# Reading a nanobody's interface with a Bacteroides RloB domain protein

The starting design was a 119-residue nanobody, modelled against an RloB domain-containing protein from Bacteroides.

Target: MNILIDEKEAIFIKKKIDSARETYKPESIKLLFIAEAPPEEVKRFFYYEEVKDNDWLYLAIVKALCENESYNIAKIRANKKKILQKLQQDGIYLMDLCPIPLRWGIIAELHKDNFMQRLENEKAIDKSITNIILIKTNVYDCLYRELKDKQYMVQDKRIPFPSSGQQKRFADMMKKALKAIEYIPNKGVKEIKELVY

Starting design: EVQLQESGGGLVQAGGSLRLSCAASGRTFLINDMGWFRQAPGKEREFVAEISMLLGSAYYADSVKGRFTISRDNAKNTVYLQMNSLKPEDTAVYYCAAEDYGVQDLTYWGQGTQVTVSS

In silico complex, binder last:
């Protein structure tokens, strides 16, 4: 009987995740992050406007875009909705290899074909404009070669998830990836830097 | 959970070699990467090397490329770090690390093994 309740909750959670992601989708994607999956914690997600204690990916990406300039972490947490809107304004988006939270060690690579279909059908992506950065080493191992073979502009930086003990490496590798594409902040990210100063 | 046990640390003269081992136990089918980090006194922990458990491809920090080699034995859930041409600046506590599929925000860490390179 709990199985039926769990499935109903899973469908609801996926619908909520999909709606939140669509709210902040740019009309034209200039910078695309590809991550593994939404977190297991059902009240946390990159595109949920309220920050929970361990919203690591959101915090790490915003910090990386600020490039170690002075920032107040509490302001990054407090202004998530505004920050997501400004990322959207600059064409910065995040997609997941697996579209739902992982359970029982579900292997993200099983979603590769589904993900490639979602990517190829995404009209906001233009291969001549969109730069792709892969986050977490298994995502890189799964997607890099196919993305490269299909002539996507994907960065060759193998970037770990910014978990405990990996945050410095994440920041260093993300800085290298942004430098390699000659990333220049547009109006949205410039406003983020001022907002979180 | 996953437990990591390092071994092989010790004292070695500059120019010498040392081989570290890290055995993983527990729910090891969840591990996608294993690797090595190091921390010298007063410094931040820094990346050294990692190997994909799926592909077998190896990746290195620039400071150790050409001198260190990471390898794996999947039957034993063990990775090795062969350290050649050791320098005094390689002196550090070396930590084994594992990143898993099943808990997105979690890296598992060993307790560390001391490597000391005398001049």
């Amino acid at each position: 009987m709990n199985i039926l309740i769990d499935e109903k909750e899973a469908i609801f959670i996926k619908k909520k995740i999909d709606s939140a992601r669509e709210t902040y989708k740019p009309e034209s994607i200039k910078l695309l992050f590809i991550a593994e999956a939404p977190p297991e914690e059902v009240k946390r997600f990159f595109y949920y406007e309220e920050v929970k204690d361990n919203d690591w990916l959101y915090l790490a990406i915003v910090k990386a875009l600020c490039e170690n300039e002075s920032y107040n972490i509490a302001k990054i947490r407090a202004n998530k909705k505004k920050i997501l809107q400004k990322l959207q304004q600059d064409g910065i988006y995040l997609m997941d290899l697996c579209p739902i939270p992982l359970r029982w060690g579900i292997i993200a690579e099983l979603h590769k074909d589904n993900f490639m279909q979602r990517l190829e059908n995404e009209k906001a992506i233009d291969k001549s404009i969109t730069n792709i950065i892969l986050i977490k080493t298994n995502v890189y191992d799964c997607l890099y070669r196919e993305l490269k073979d299909k002539q996507y502009m994907v960065q060759d930086k193998r970037i770990p998830f910014p978990s405990s003990g990996q945050q410095k490496r994440f920041a260093d590798m993300m800085k290298k990836a942004l430098k390699a594409i000659e990333y220049i902040p547009n109006k949205g990210v410039k406003e983020i830097k001022e907002l979180v100063y | 959970e996953v437990q990591l046990q390092e071994s092989g640390g010790g004292l070695v003269q500059a120019g010498g070699s040392l081989r570290l081992s890290c055995a993983a136990s527990g729910r090891t089918f969840l591990i996608n990467d294993m690797g090595w980090f190091r921390q010298a006194p007063g410094k931040e922990r820094e990346f050294v090397a990692e190997i994909s458990m799926l592909l077998g491809s190896a990746y290195y920090a620039d400071s150790v490329k050409g001198r260190f080699t990471i390898s794996r034995d999947n039957a034993k859930n063990t990775v090795y770090l062969q350290m050649n041409s050791l320098k005094p600046e390689d002196t550090a506590v070396y930590y084994c690390a594992a990143e898993d599929y099943g808990v997105q925000d979690l890296t598992y860490w060993g307790q560390g093994t001391q490597v000391t390179v005398s001049s």

No binding was measured; all structures and effects here were computed. Residues are numbered sequentially along each chain, not by an antibody scheme, and belong to the nanobody unless marked as the target's.

CDR1 and CDR2 sat against target T137, N138, D141, R158 and R169. CDR3 reached across target K136, F161 and their neighbors, while framework residues F37, E44, F47 and W109 met the stretch from target S164 to R169. Each design was made from the best so far, the working design, and compared with it.

## The CDR loops around target T137 and R158

The first design combined N32R, Y101S and L106F. N32 had hydrogen-bonded to target T137 and rested on N138, while Y101 and L106 only brushed the target. The predicted effect on binding was detrimental. R32 formed salt bridges with target E36 and E109, but the nanobody shifted and D33 lost its bonds to target T137 and R158. The new charge pairs may have come at the expense of a better seating.

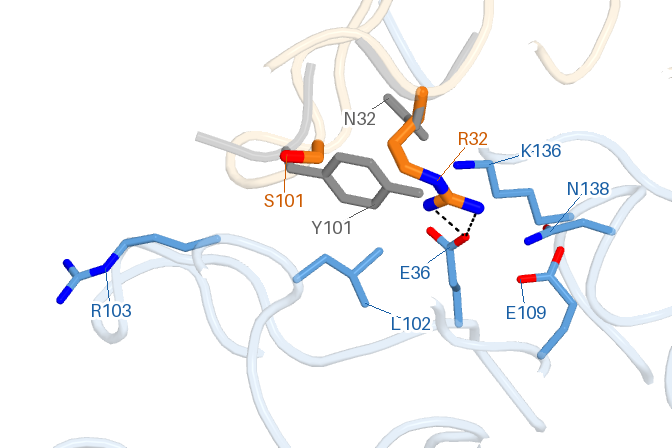
N32R and Y101S near target E36, E109 and N138, with the old binder overlaid on the new pose (old side chains gray, new orange, target blue). Here and below, any dashes link polar atoms that lie close in one sampled model; the text counts only contacts that most of the models share.

Next came L30Q and E50L. L30 had no lasting target contact, whereas E50 in CDR2 formed salt bridges with target R158 and R169. The pair is worth a look because it greatly impaired predicted binding. No reliable pose emerged, plausibly because leucine left the arginines without their countercharge.

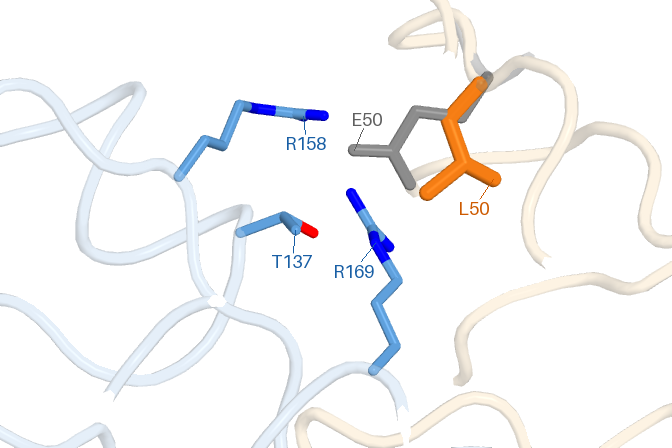
E50L overlaid on the working design's pose, near target R158 and R169.

D33A and Q104D followed. D33 had bonded to target T137 and R158, despite lying near the like-charged D141; Q104 in CDR3 hydrogen-bonded to the backbone of target A37 and lay against F161. The variant showed sharply reduced predicted binding. Its placement was uncertain, but alanine cannot make D33's polar bonds, and an aspartate at 104 would bring negative charge toward target E36 and E40.

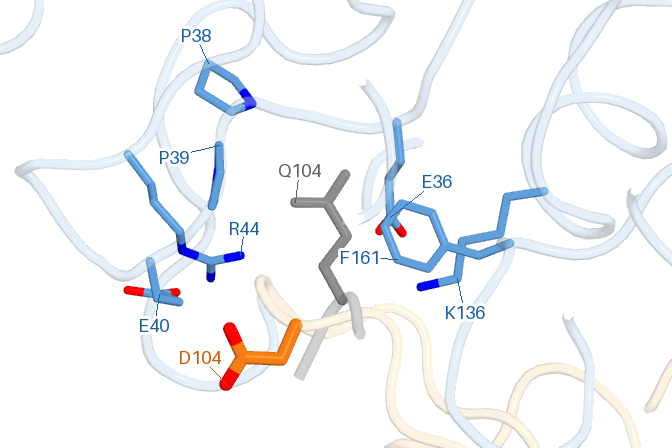
Q104D overlaid on the working design's pose, near target E36, E40 and F161.

N32Y and Y59G replaced the asparagine at target T137 and N138 and a CDR2 tyrosine lying against target R158. The computed verdict was strongly detrimental, and no pose could be trusted. Glycine removes a ring well suited to arginine's flat face, though the added bulk at 32 may also have mattered.

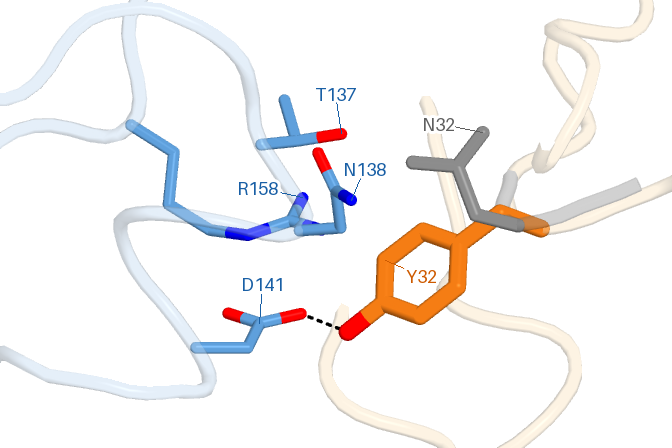
N32Y beside target T137, N138 and D141.

## CDR3 and its neighbors along target K136 and F161

Another design paired E99N with D105L. E99 had touched target K136 and hydrogen-bonded to T137 and the F161 backbone; D105 formed a salt bridge with target R44 and leaned on W56 and F161. The effect on predicted binding was unfavorable. N99 bonded to target Q166 instead, and L105 kept only the contact with target F161. The lost polar contacts are a possible cause, though either mutation could be responsible.

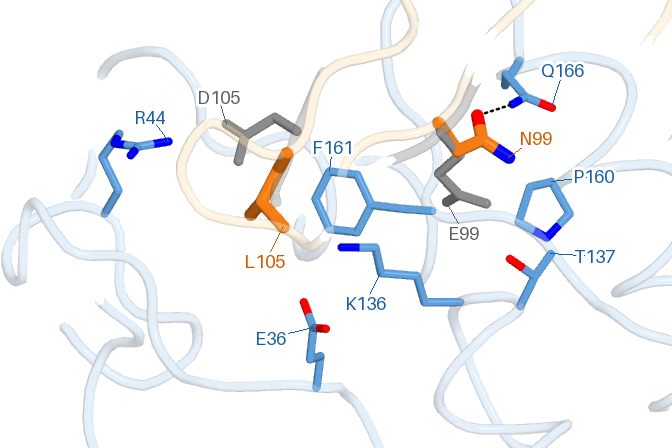
D105L and E99N among target R44, T137, F161 and Q166.

G102S and L106Q altered CDR3 residues that grazed target E40 and S163, respectively. This pair left predicted binding about where it was. S102 made only light contacts, Q106 made no stable ones, and the V103 backbone gained a hydrogen bond to target K136. Both positions seemed to tolerate these substitutions, but neither mutation was kept.

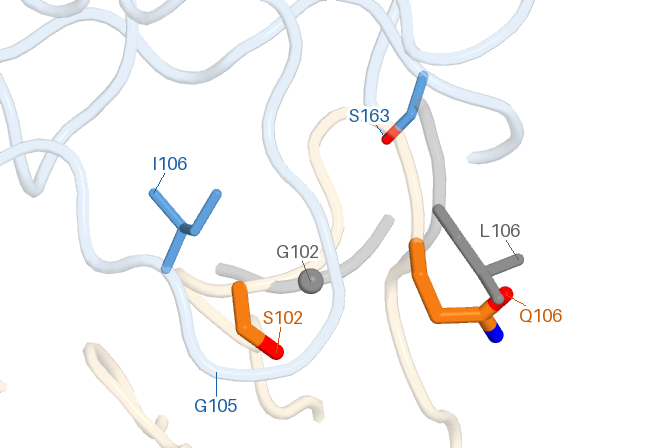
G102S and L106Q, with target G105, I106 and S163.

N32H, V103I and L106I came together. N32 had engaged target T137 and N138, V103 had no persistent contact, and L106 skimmed target S163. The variant showed improved predicted binding and became the working design, carrying all three forward. H32 stayed against target N138 without the hydrogen bond to T137, while I103 and I106 lightly touched target L102 and S163, respectively. These contacts do not explain the gain.

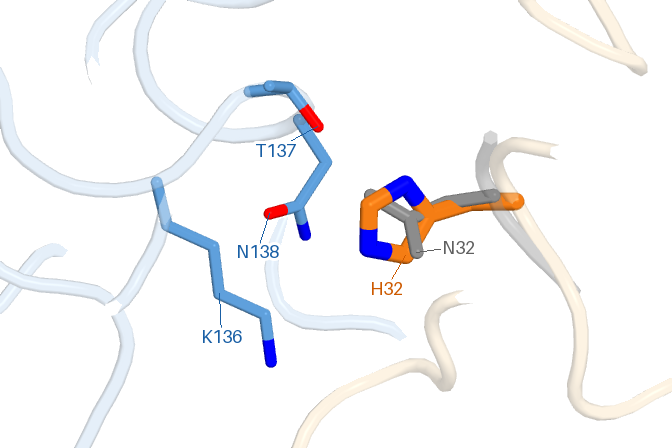
N32H beside target K136, T137 and N138.

S52G, E99Y and Y101D were tried on this new background, where S52 grazed target D141, E99 hydrogen-bonded to target Q166, and Y101 rested on target I107. The modelled verdict was detrimental. Y99 lost the hydrogen bond, D101 sat near the like-charged target E36, and L55 came away from target D141. Exchanging a packed ring for charge repulsion probably contributed.

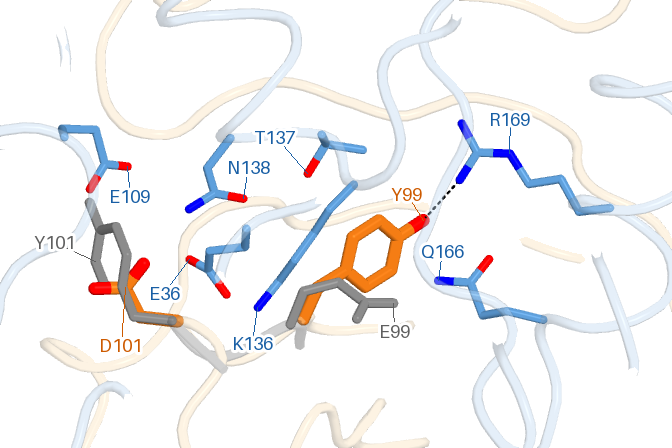
Y101D and E99Y with target E36, E109, Q166 and R169.

## CDR2 and CDR3 facing target R158 to R169

E50R, D100S and T107R changed the partner of target R158 and R169, a residue just reaching target K136, and a threonine hydrogen-bonded to target S163. The predicted effect on binding was severely detrimental, leaving no dependable pose. The likeliest reason was the charge reversal at 50, which would set arginine against arginines.

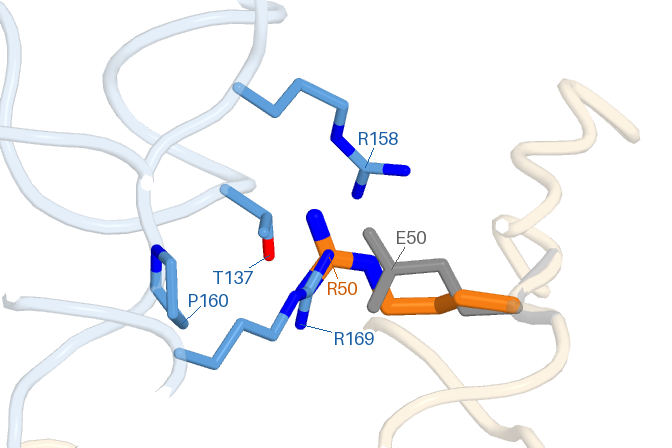
E50R overlaid on the working design's pose, near target R158, P160 and R169.

E99F, D105Q and I106H all fell in CDR3, where the old residues bonded to target Q166, leaned on target F161 and brushed target S163, respectively. The combination badly impaired predicted binding. Without a credible pose the cause remained open, although phenylalanine cannot replace E99's hydrogen bond.

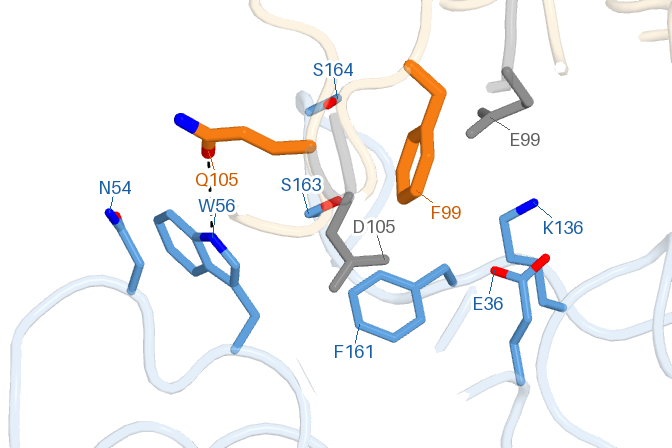
D105Q and E99F with target W56, K136, F161 and S163.

The next design carried S52K, E99Q and G102Y. S52 and G102 had been in slight contact with target D141 and L102, respectively, and E99 bonded to target Q166. The variant showed much weaker predicted binding and no convincing placement. Since serine had been tolerated at 102, tyrosine may simply have been too large, as may lysine at 52.

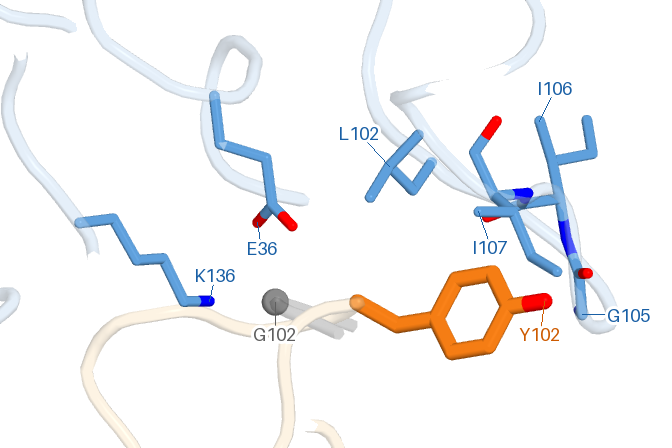
G102Y overlaid on the working design's pose, near target E36, L102 and K136.

Y59I, D105P and T107L replaced residues that met target R158, F161 and S163, respectively. The computed verdict was heavily unfavorable, with the pose unresolved. Losing the ring at 59 or the hydroxyl at 107 could account for it, as could proline's restriction of the CDR3 backbone.

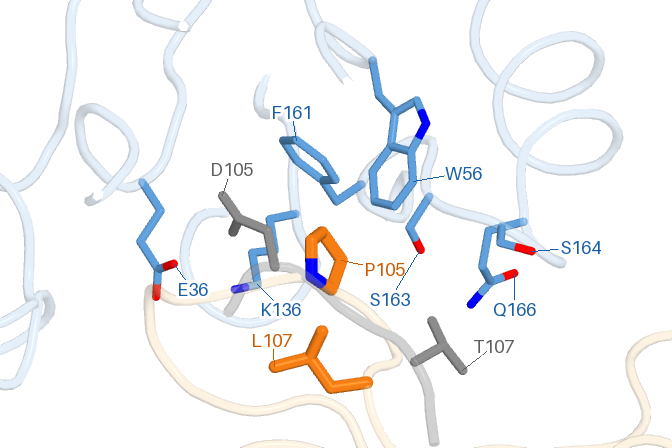
D105P and T107L near target W56, F161, S163 and Q166.

## The loops around target E36 and K136

L54S and D100A changed a CDR2 leucine with no sustained contact and a CDR3 aspartate at the edge of target K136. The effect on predicted binding was favorable, and both joined the working design. S54 still made no steady contact, but the A100 backbone hydrogen-bonded to target K136 and the G102 backbone to target E36, while D105 left target F161. Alanine may have let the loop settle closer, though neither mutation was tested alone.

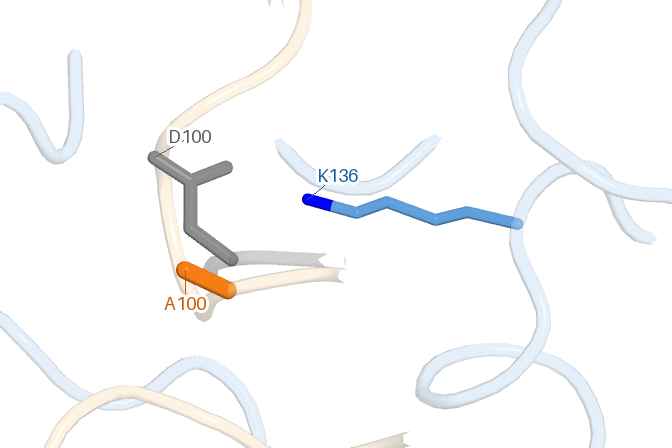
D100A beside target K136.

E99S and D105G shortened the residues then holding a hydrogen bond to target Q166 and a salt bridge to target R44. The pair is instructive because it hardly moved predicted binding. Only glancing contacts remained at both positions, which suggests that neither bond was essential here. The earlier losses at these positions may have reflected the particular replacements or their companion mutations. The working design was retained.

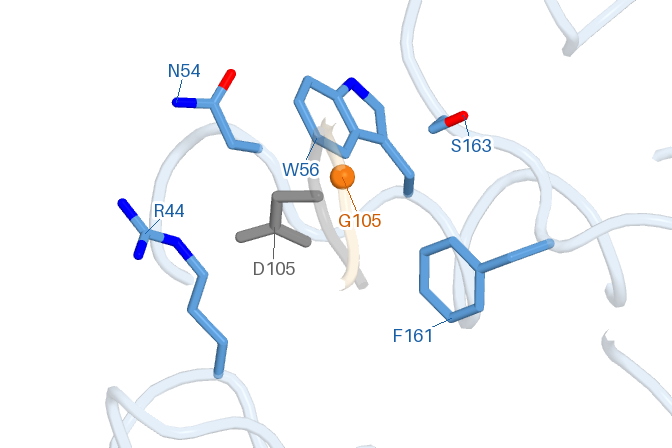
D105G with target R44, W56 and F161.

H32S, E50Y and D105M altered residues that rested on target N138, paired with target R158 and R169, and paired with target R44, respectively. The variant showed greatly reduced predicted binding and could not be placed reliably. Because D105 had seemed dispensable, losing the charge at 50 was the stronger suspect.

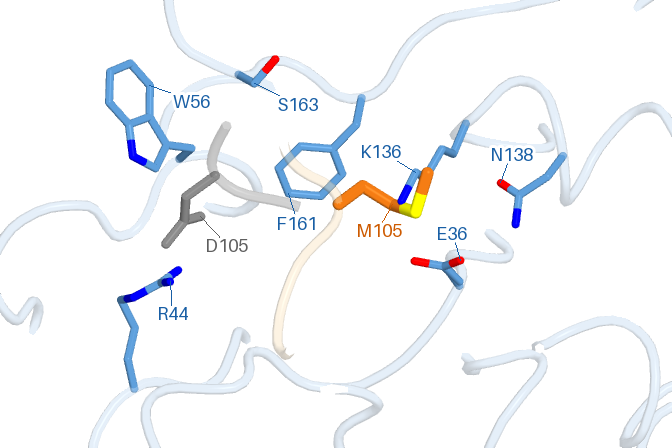
D105M overlaid on the working design's pose, near target R44, W56 and F161.

F29D, D33A and A100G came next. F29 had no regular contact, D33 bonded to target T137 and R158, and A100 held target K136 through its backbone. The modelled verdict was detrimental. G100 kept that backbone bond and D29 stayed clear of the target, but A33 only grazed its former partners. CDR3 also rearranged: Q104 lost target A37 and F161, while E99 gained target T137 and D105 gained target K136. The loss of D33's bonds, or a looser loop, could explain the decline.

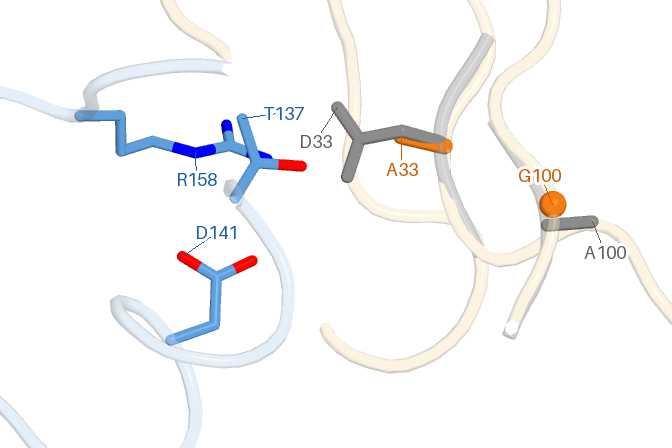
D33A and A100G, with target T137, D141 and R158.

S52T and G102D enlarged a serine skimming target D141 and the glycine whose backbone bonded to target E36. The predicted effect on binding was strongly detrimental, and no clear pose was found. Aspartate at 102 would plausibly be repelled by target E36 and E40.

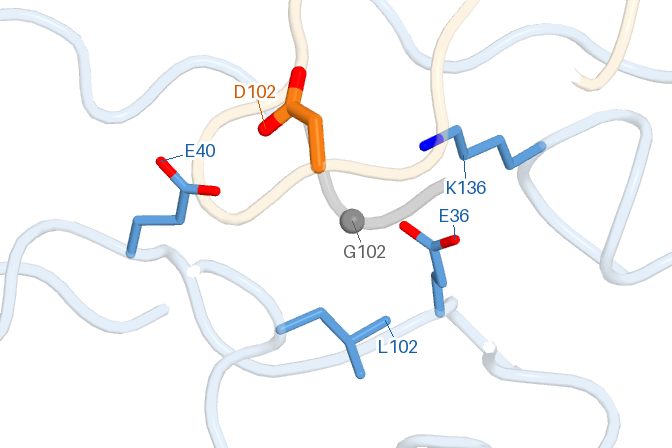
G102D overlaid on the working design's pose, near target E36, E40 and K136.

H32L, Y59E and Q104I replaced the rings against target N138 and R158, and the glutamine at target A37 and F161. This combination severely impaired predicted binding, and its pose was uncertain. Isoleucine has no side-chain hydrogen bond to offer target A37, and glutamate, despite its complementary charge, may have been a poor substitute for tyrosine against target R158.

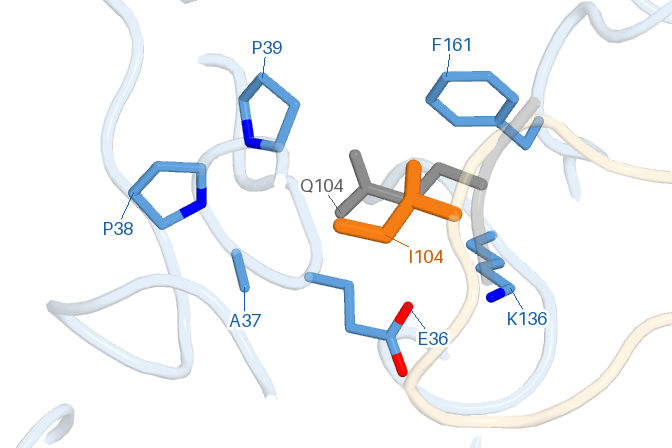
Q104I among target A37, P38 and F161.

## The interface as a whole

The best design carried N32H, L54S, D100A, V103I and L106I. It was predicted to bind far better than the start, with a confidently modelled interface.

Best design: EVQLQESGGGLVQAGGSLRLSCAASGRTFLIHDMGWFRQAPGKEREFVAEISMSLGSAYYADSVKGRFTISRDNAKNTVYLQMNSLKPEDTAVYYCAAEAYGIQDITYWGQGTQVTVSS

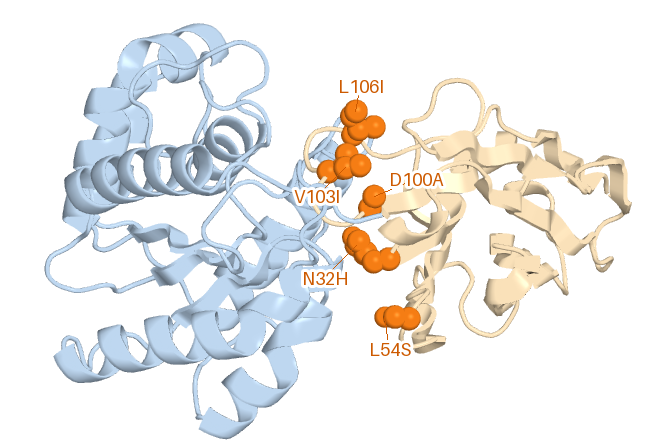
The final complex, with the target pale blue, the nanobody pale orange and the mutated side chains as orange spheres.

Mutations always came in groups, so preferences at single positions are inferences. The predictions favor acidic side chains at 33 and 50 facing target R158 and R169, a tyrosine at 59 against target R158, and a histidine at 32 on target N138. The framework contacts of F37, E44, F47 and W109 were never varied.

In CDR3, they favor small residues at 100 and 102, with the loop's backbone bonding to target K136 and E36. They also favor tyrosine at 101 against target I107, glutamine at 104 for target A37 and F161, and threonine at 107 for target S163. Positions 99 and 105 tolerated shrinking together, whereas every design with a large hydrophobic residue at either fared worse. The changes to avoid are removing or reversing the charge at 50, stripping the aspartate from 33, losing the ring at 59, crowding 102, and placing aspartate at 101, 102 or 104 near target E36.